The starting design is a 63-residue minibinder modelled against a TauD/TfdA-like domain-containing protein from Actinomadura macrotermitis.

Target: MLEHAPLTDAELVDAVSFAGTAVAAGNGTPGRLVWDVRPDPSSSPDVVSRGRDAFDPHTDSTHDDRPHPVIALAMVTPGEGGRSLLAPVARILDLLHARGQQEQARLLGDACFPFAGDGPDGHPIVRRPILTFDDRGGARVRYHGRILDWCARQPSGRLDDEHAAALDAFRSALLAPGTVSHLTLREGDVLVIDNHRVLHGRTEITGAGRRHVKRLKLDP

Starting binder: MKKIRIREGEIYPIDVPVDDGPPVRVAVHAVDIDDRETSKATVRSRIEDGEEILEIEFPDEEE

Predicted complex (target, then binder):
Amino acid sequence: MLEHAPLTDAELVDAVSFAGTAVAAGNGTPGRLVWDVRPDPSSSPDVVSRGRDAFDPHTDSTHDDRPHPVIALAMVTPGEGGRSLLAPVARILDLLHARGQQEQARLLGDACFPFAGDGPDGHPIVRRPILTFDDRGGARVRYHGRILDWCARQPSGRLDDEHAAALDAFRSALLAPGTVSHLTLREGDVLVIDNHRVLHGRTEITGAGRRHVKRLKLDP
Amino acid sequence: MKKIRIREGEIYPIDVPVDDGPPVRVAVHAVDIDDRETSKATVRSRIEDGEEILEIEFPDEEE
């Protein structure tokens, strides 16, 4: 019996082409479409994707004016733990409304929340909304808790009390039971995510085995 | 033709044909992916009865 070959970059790009066009997105290697994500103890501890700790639900490219709308994640080598976390922003918004927090939801739409990139050269802090709405009234989200926290500790990233409270309300809704669902990706599985509408993350990687994920960002 | 309909909030695994290899299992979160028409797939996002539906169609005879 022939061995099952690992998913290749070409197979991944082909398999997700229904969802968009793969792009080279923010890195040190020009033109690279597919990113190999592995735990790497020599990597900076600020790069959560290369650690073993849980990566809380977030969206990618939060500093960007126009974050890529689609992320694809392919499981090449499963480890132990590291289950995918998915949290639709629509559920968070429903909770804010059910809790009478309409004012906090409105404040989350102000373009004052601080974001920065995480590259080696650093990025200036930019101010963006967390919640926006498309032409049909559908909610969209920009959120990365760790980046928001780091930025808020900088003088240029400080939030006033009103917007800090709105952010706290968002976090409470994200942590509420039932907001986050779990999905286990098996070897060869690919997850396609709307980066504008769904926060994604993973649980802690717990075993000694190697975990290897391929990541792709897609535009229209 | 294989036609798949995914409702908003649903995670639905599909087997996606590729040129050089076995089909790839893709778990799609039903999302607002732009309408697309390629040689490999037709994708439409629309609203039926107040629900968002993602329709993906893979032609049988081409792949």

The binder's third strand lies alongside a target strand, making backbone hydrogen bonds to target V190 and V192. Nonpolar binder side chains gather around A15 and F18 on a nearby target helix, while binder loops reach charged patches.

Nothing here has been made or measured: structures and outcomes alike are computed. Each trial makes its swaps in the best design so far, called the reference.

## Trial 1: D32R

Problem: Binder loop residue D32 forms a salt bridge with target R140 and rests against R197, but also sits near the target's negative D134. Does D32R reduce affinity?

Solution: No, it raises predicted affinity, and the swap is kept. The arginine pairs with target D134, lies against R136 and R197, and preserves a backbone hydrogen bond to D194. Turning repulsion from D134 into attraction probably outweighs losing the old bridge and having positive neighbours.

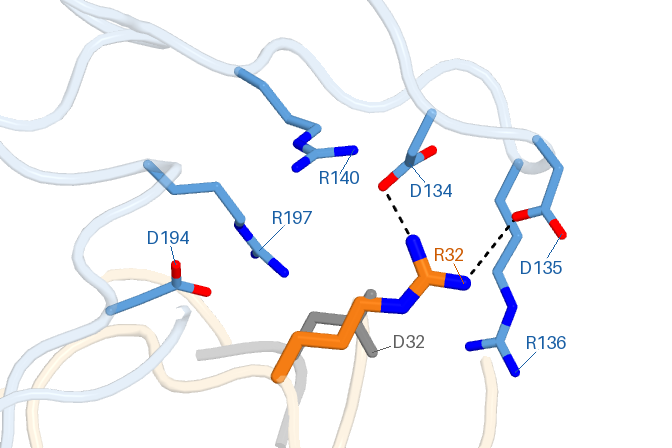
D32R, with the old side chain gray, the new one orange, and target residues including D134, R136, R140 and R197 blue. In every panel, a dashed line is a polar contact in that particular model; only those that persist from model to model count as bonds in the text.

## Trial 2: V16L

Problem: V16, on the binder's second strand, touches target A15. Real talk, is V16L bad news for binding?

Solution: Yes, predicted binding suffers, so valine stays. Leucine meets target F18 instead of A15, and binder E52 loses a salt bridge to target R136. The longer side chain may fit less comfortably against the helix.

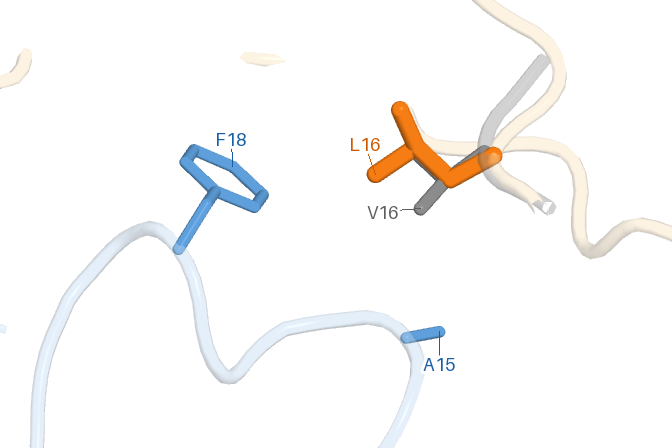
V16L beside target A15 and F18.

## Trial 3: I33T

Problem: Binder loop residue I33 rests on target A19. Is the interaction likely to be reinforced by I33T?

Solution: No, it is predicted to be undermined, and the reference stands. Threonine finds no lasting contact, although binder R36 gains one with target P220. A smaller, more polar side chain probably covers the alanine's methyl group less well.

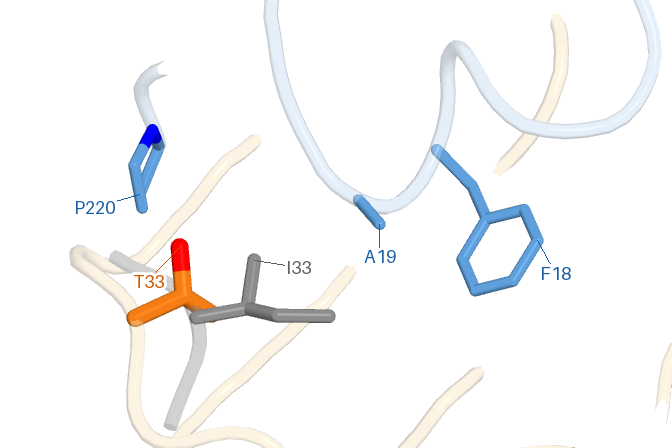
I33T with target F18, A19 and P220.

## Trial 4: R25H + K40I

Problem: R25, on the binder's third strand, bonds through its backbone to target V190 and lies near the positive target R186. Binder loop residue K40 pairs with target D14. Is the binder improved by R25H + K40I?

Solution: It appears not; predicted binding worsens sharply, and both swaps are dropped. The binder cannot be placed reliably, so there are no new contacts to read. Removing the lysine's salt bridge is a plausible cause, but this trial cannot separate the swaps.

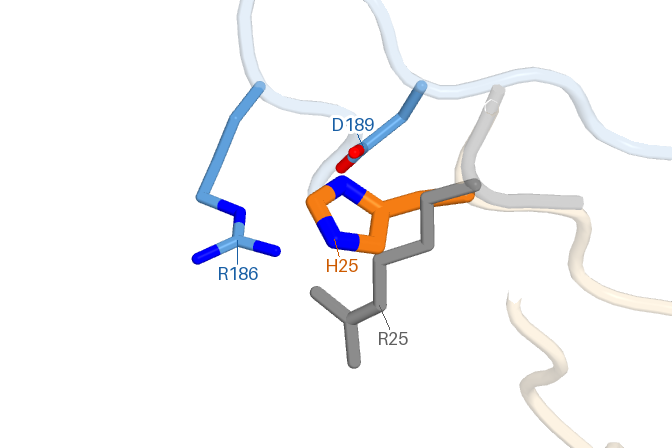
R25H near target R186 and D189.

## Trial 5: P17D + A30R

Problem: Binder loop residues P17 and A30 only graze target D14 and D194, respectively. Does P17D + A30R show enhanced affinity over the reference?

Solution: No, computed affinity is diminished, and neither swap stays. The aspartate still hardly reaches target D14, while the arginine lands near target R197. Repulsion between the arginines could be responsible, as could losing proline's rigidity.

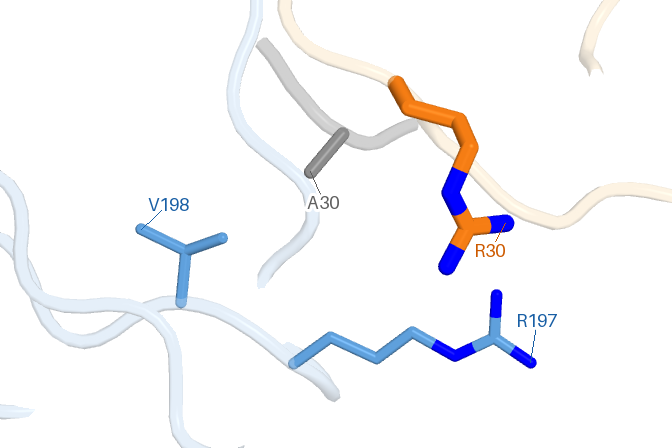
A30R beside target R197 and V198.

## Trial 6: V16D + I33N

Problem: Binder V16 and I33 make nonpolar contacts with A15 and A19 on the target helix. Does V16D + I33N reduce affinity?

Solution: Yes, predicted affinity falls steeply, so the reference holds. No dependable bound arrangement emerges. Charged or polar groups probably pay to shed water against alanine side chains that offer no hydrogen bonds in return, though each swap's share is unknown.

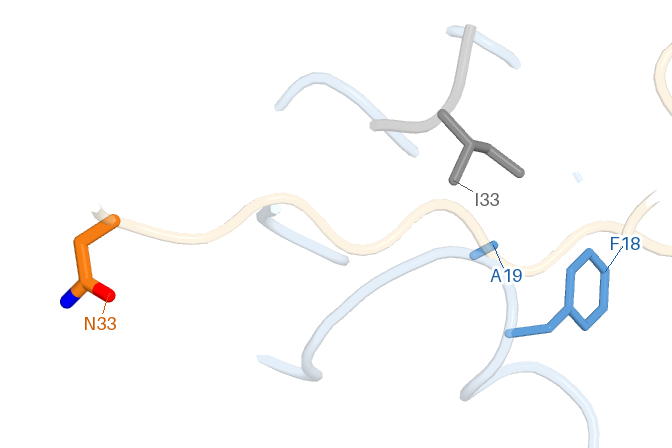
I33N, overlaid on the earlier design's pose, with target F18 and A19.

## Trial 7: G21R + V28I

Problem: G21, in a binder loop, brushes target E11, and V28, on the binder's third strand, touches target F18. Real talk, is G21R + V28I bad news?

Solution: No, good news: predicted binding rises, and both swaps join the reference. The arginine lies against target L7 and forms a salt bridge with E11, while the isoleucine stays on F18. Binder D19 also loses its backbone hydrogen bond to target D14, along with the like-charge encounter there. The new charge pair is an appealing explanation, but fuller packing from isoleucine may contribute too.

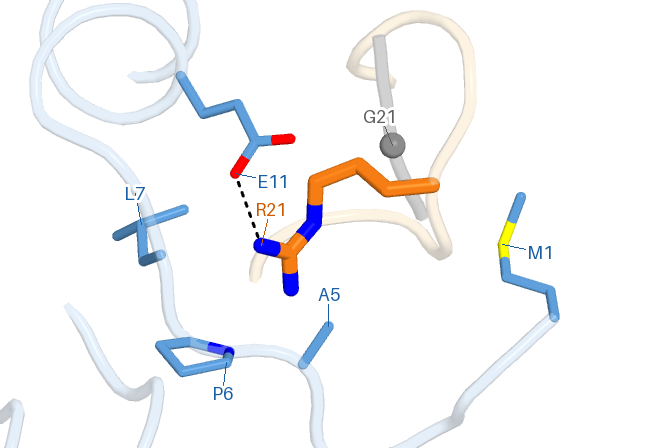
G21R with target residues including L7 and E11.

## Trial 8: H29I + V31S

Problem: H29, on the binder's third strand, touches target L86 and V198 and shares a backbone hydrogen bond with V192. Binder loop residue V31 rests against target V192, I193 and D194. Is H29I + V31S likely to reinforce the interaction?

Solution: Yes, it is predicted to, and both swaps carry forward. Isoleucine keeps histidine's contacts and adds packing on target I193 and a backbone hydrogen bond to D194. Serine only skims target D194 and R197, and binder R32 loses its own bond to D194. Isoleucine's liking for strands and nonpolar surroundings may help extend the pairing, although neither swap is tested alone.

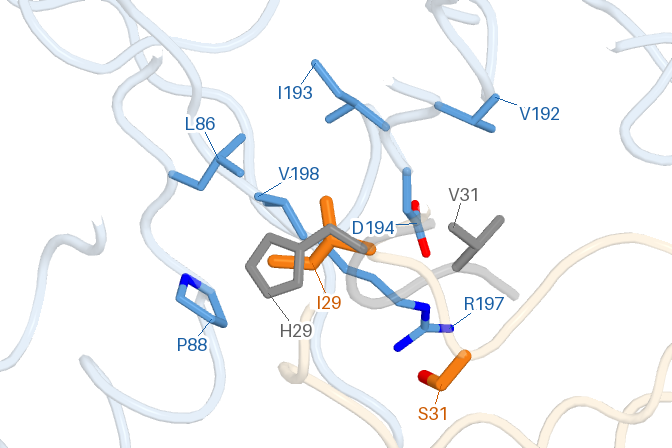
H29I + V31S with target residues including L86, I193, D194 and V198.

## Trial 9: R36Y

Problem: R36, on the binder's fourth strand, lies against target G20. Is the binder improved by R36Y?

Solution: It appears not; modelled binding is far worse, so arginine stays. Tyrosine touches target F18, G20 and P220 and hydrogen bonds to T21, while binder V43 loses contact with target F18. The ring may disturb existing packing, but the contacts do not readily explain so large a drop.

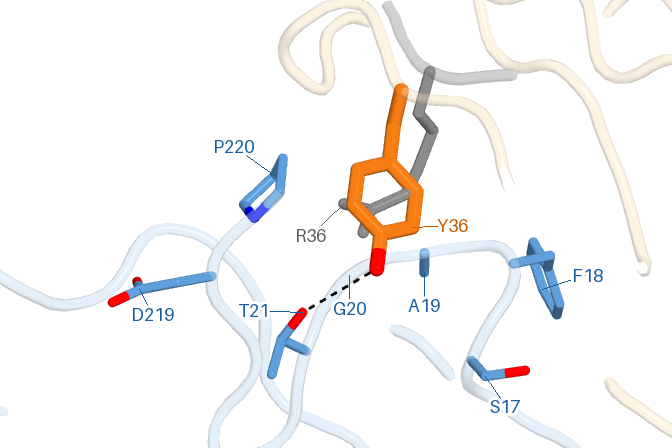
R36Y among target residues including F18, G20, T21 and P220.

## Trial 10: I14V

Problem: I14, on the binder's second strand, touches target F18. Does the I14V variant show enhanced affinity over the reference?

Solution: Yes, predicted affinity is enhanced, making this the new reference. Valine has no consistent target contact, and binder V16 and I28 lose touch with target F18 and V192, respectively. These contacts leave the gain unexplained.

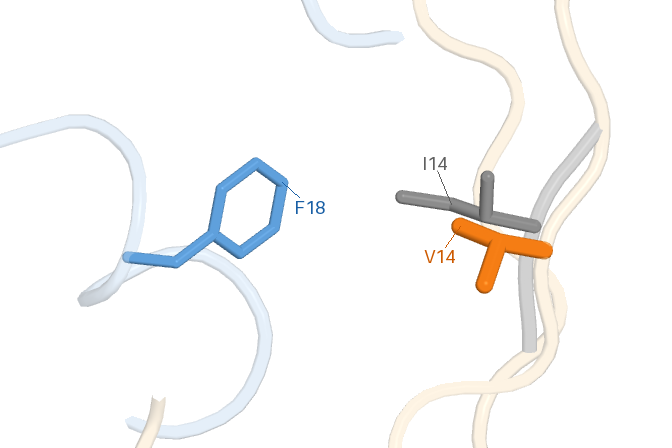
I14V beside target F18.

## Trial 11: K40L

Problem: Binder K40 leans on target D14 and forms a salt bridge with it. Does K40L reduce affinity?

Solution: Yes, it greatly reduces predicted affinity, and lysine is retained. Leucine merely grazes target S17. This lone swap suggests that the charge pair matters, which also fits the earlier result with R25H + K40I.

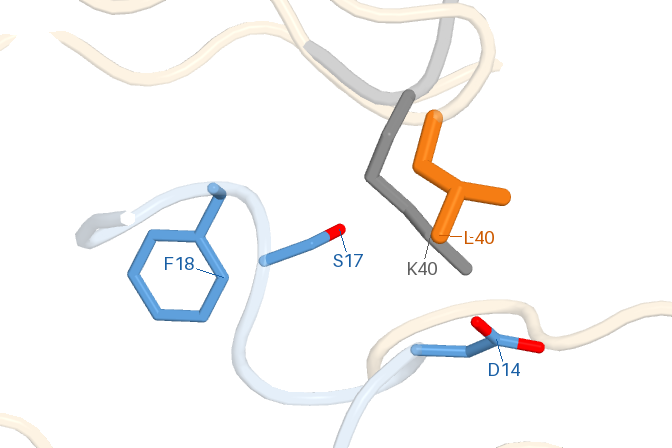
K40L with target D14, S17 and F18.

## Trial 12: I47V

Problem: I47, on the binder's fifth strand, rests against target R136. Real talk, is I47V bad news for binding?

Solution: No, the prediction is neutral news, and the reference is unchanged. Valine still reaches target R136, and binder S45 gains a backbone hydrogen bond to it. Isoleucine's extra carbon seems dispensable here.

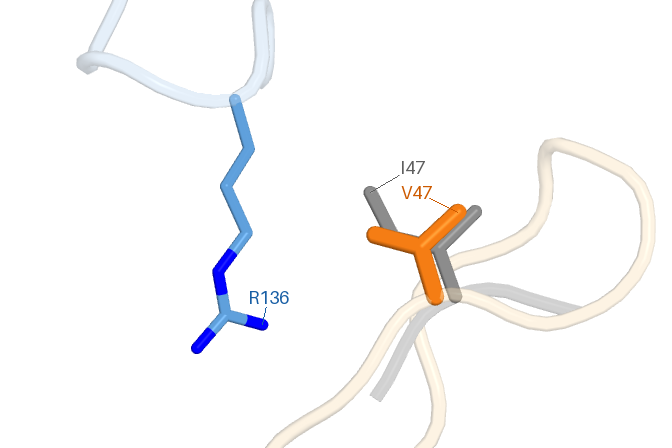
I47V beside target R136.

## Trial 13: G9H + D34Q

Problem: In the binder's loops, G9 lightly brushes target P88 and D34 sits against target P220. Is the interaction likely to be reinforced by G9H + D34Q?

Solution: No, it is predicted to be badly undermined, and the pair is discarded. The binder's placement is too uncertain to assign contacts. Histidine might crowd the target or disfavor a bend that glycine allows, but glutamine's role cannot be excluded.

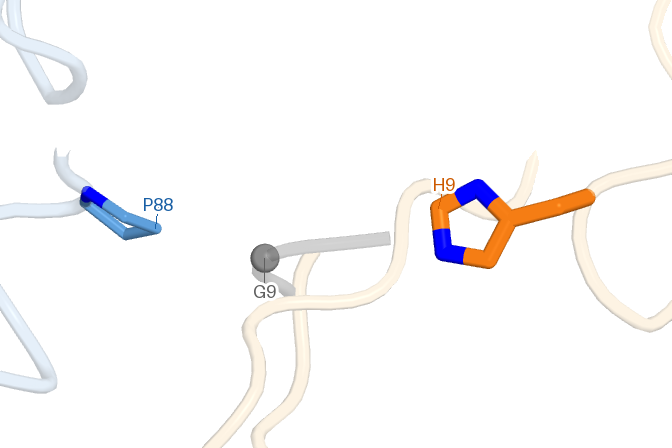
G9H, overlaid on the earlier design's pose, near target P88.

## Trial 14: D34P

Problem: Binder D34 touches target P220 without forming a salt bridge to the target. Is the binder improved by D34P?

Solution: It appears not; predicted binding is about the same, and aspartate stays. Proline keeps the contact with target P220, so the negative charge seems unnecessary. That casts suspicion on G9H in the previous trial, without settling the matter.

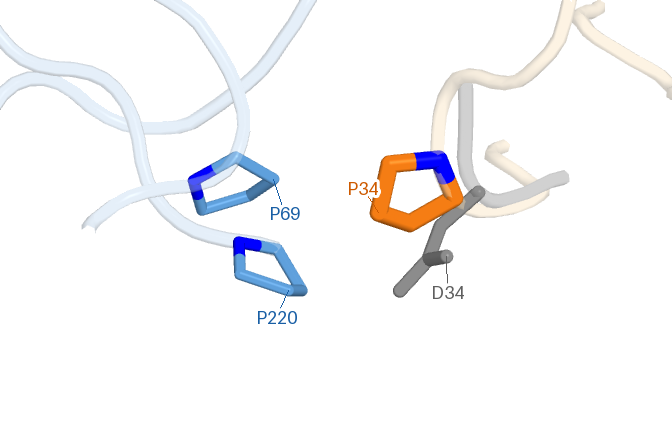
D34P with target P69 and P220.

## Trial 15: V16F

Problem: Binder V16 sits against A15 on the target helix. Does V16F show enhanced affinity over the reference?

Solution: No, computed affinity is diminished, and valine remains. Phenylalanine reaches both target A15 and F18, but binder D19 moves near the like-charged target D14, and binder K40 loses its packing there. As with leucine, extra bulk may shift how the binder sits on the helix.

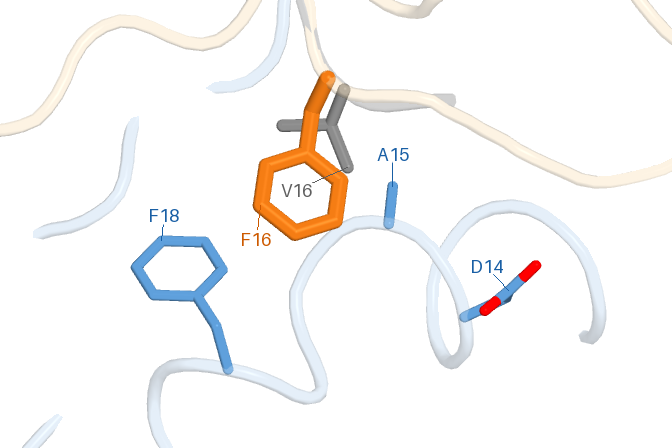
V16F with target D14, A15 and F18.

## Trial 16: D20N

Problem: Binder loop residue D20 has no persistent contact with the target. Does D20N reduce affinity?

Solution: No, it leaves predicted affinity about as it is, and the swap is not adopted. Asparagine finds no regular partner either, which probably explains why removing the charge matters little.

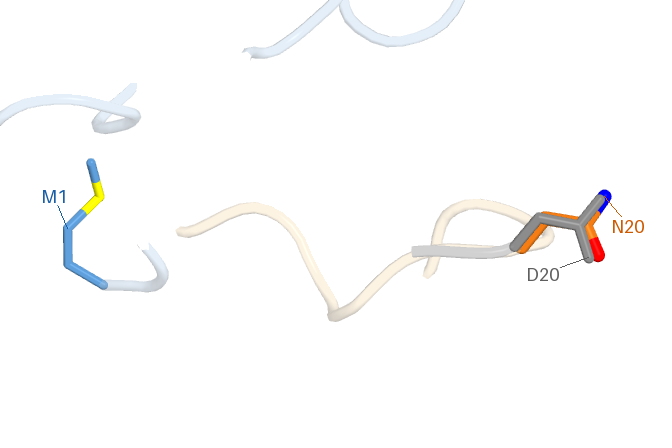
D20N with target M1.

## What the target wants

The best design carries I14V + G21R + V28I + H29I + V31S + D32R. It is predicted to bind far better than the starting design, with a confidently modelled interface.

Final binder: MKKIRIREGEIYPVDVPVDDRPPVRVAIIASRIDDRETSKATVRSRIEDGEEILEIEFPDEEE

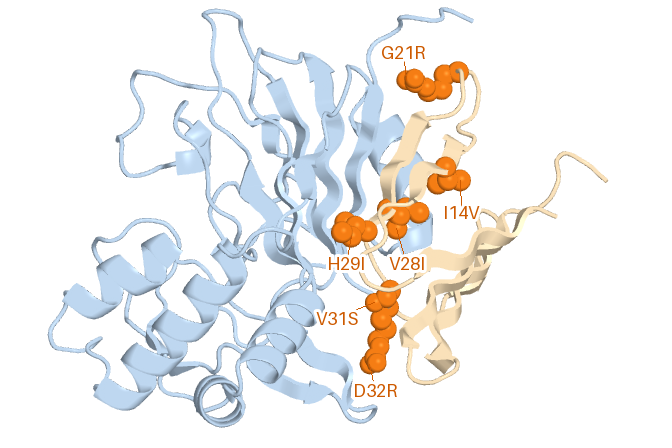
The final complex, with the target pale blue, the binder pale orange, and side chains that differ from the start as orange spheres.

The predictions favor a binder whose third strand pairs with target V190, V192 and D194 through the backbones of positions 25, 27 and 29. Nonpolar side chains surround this pairing: binder I29 meets target L86, I193 and V198, while binder I28, V43, I56 and F58 cluster on target F18. Against the helix's alanines, they favor compact valine at binder position 16 and isoleucine at 33. Valine is also preferred to isoleucine at binder position 14, for unclear reasons.

Around that core, the favored design places positive side chains at binder positions 32, 40 and 21, facing target D134, D14 and E11. Single swaps support the first two, whereas G21R, V28I, H29I and V31S are supported only in pairs. Binder positions 20, 34 and 47 tolerate the single swaps tried.

The predictions argue against extra bulk at binder position 16, a polar residue at 33, tyrosine at 36 and a nonpolar replacement for K40. They also caution against chasing contacts alone, since a side chain can touch more of the target and still lower predicted affinity.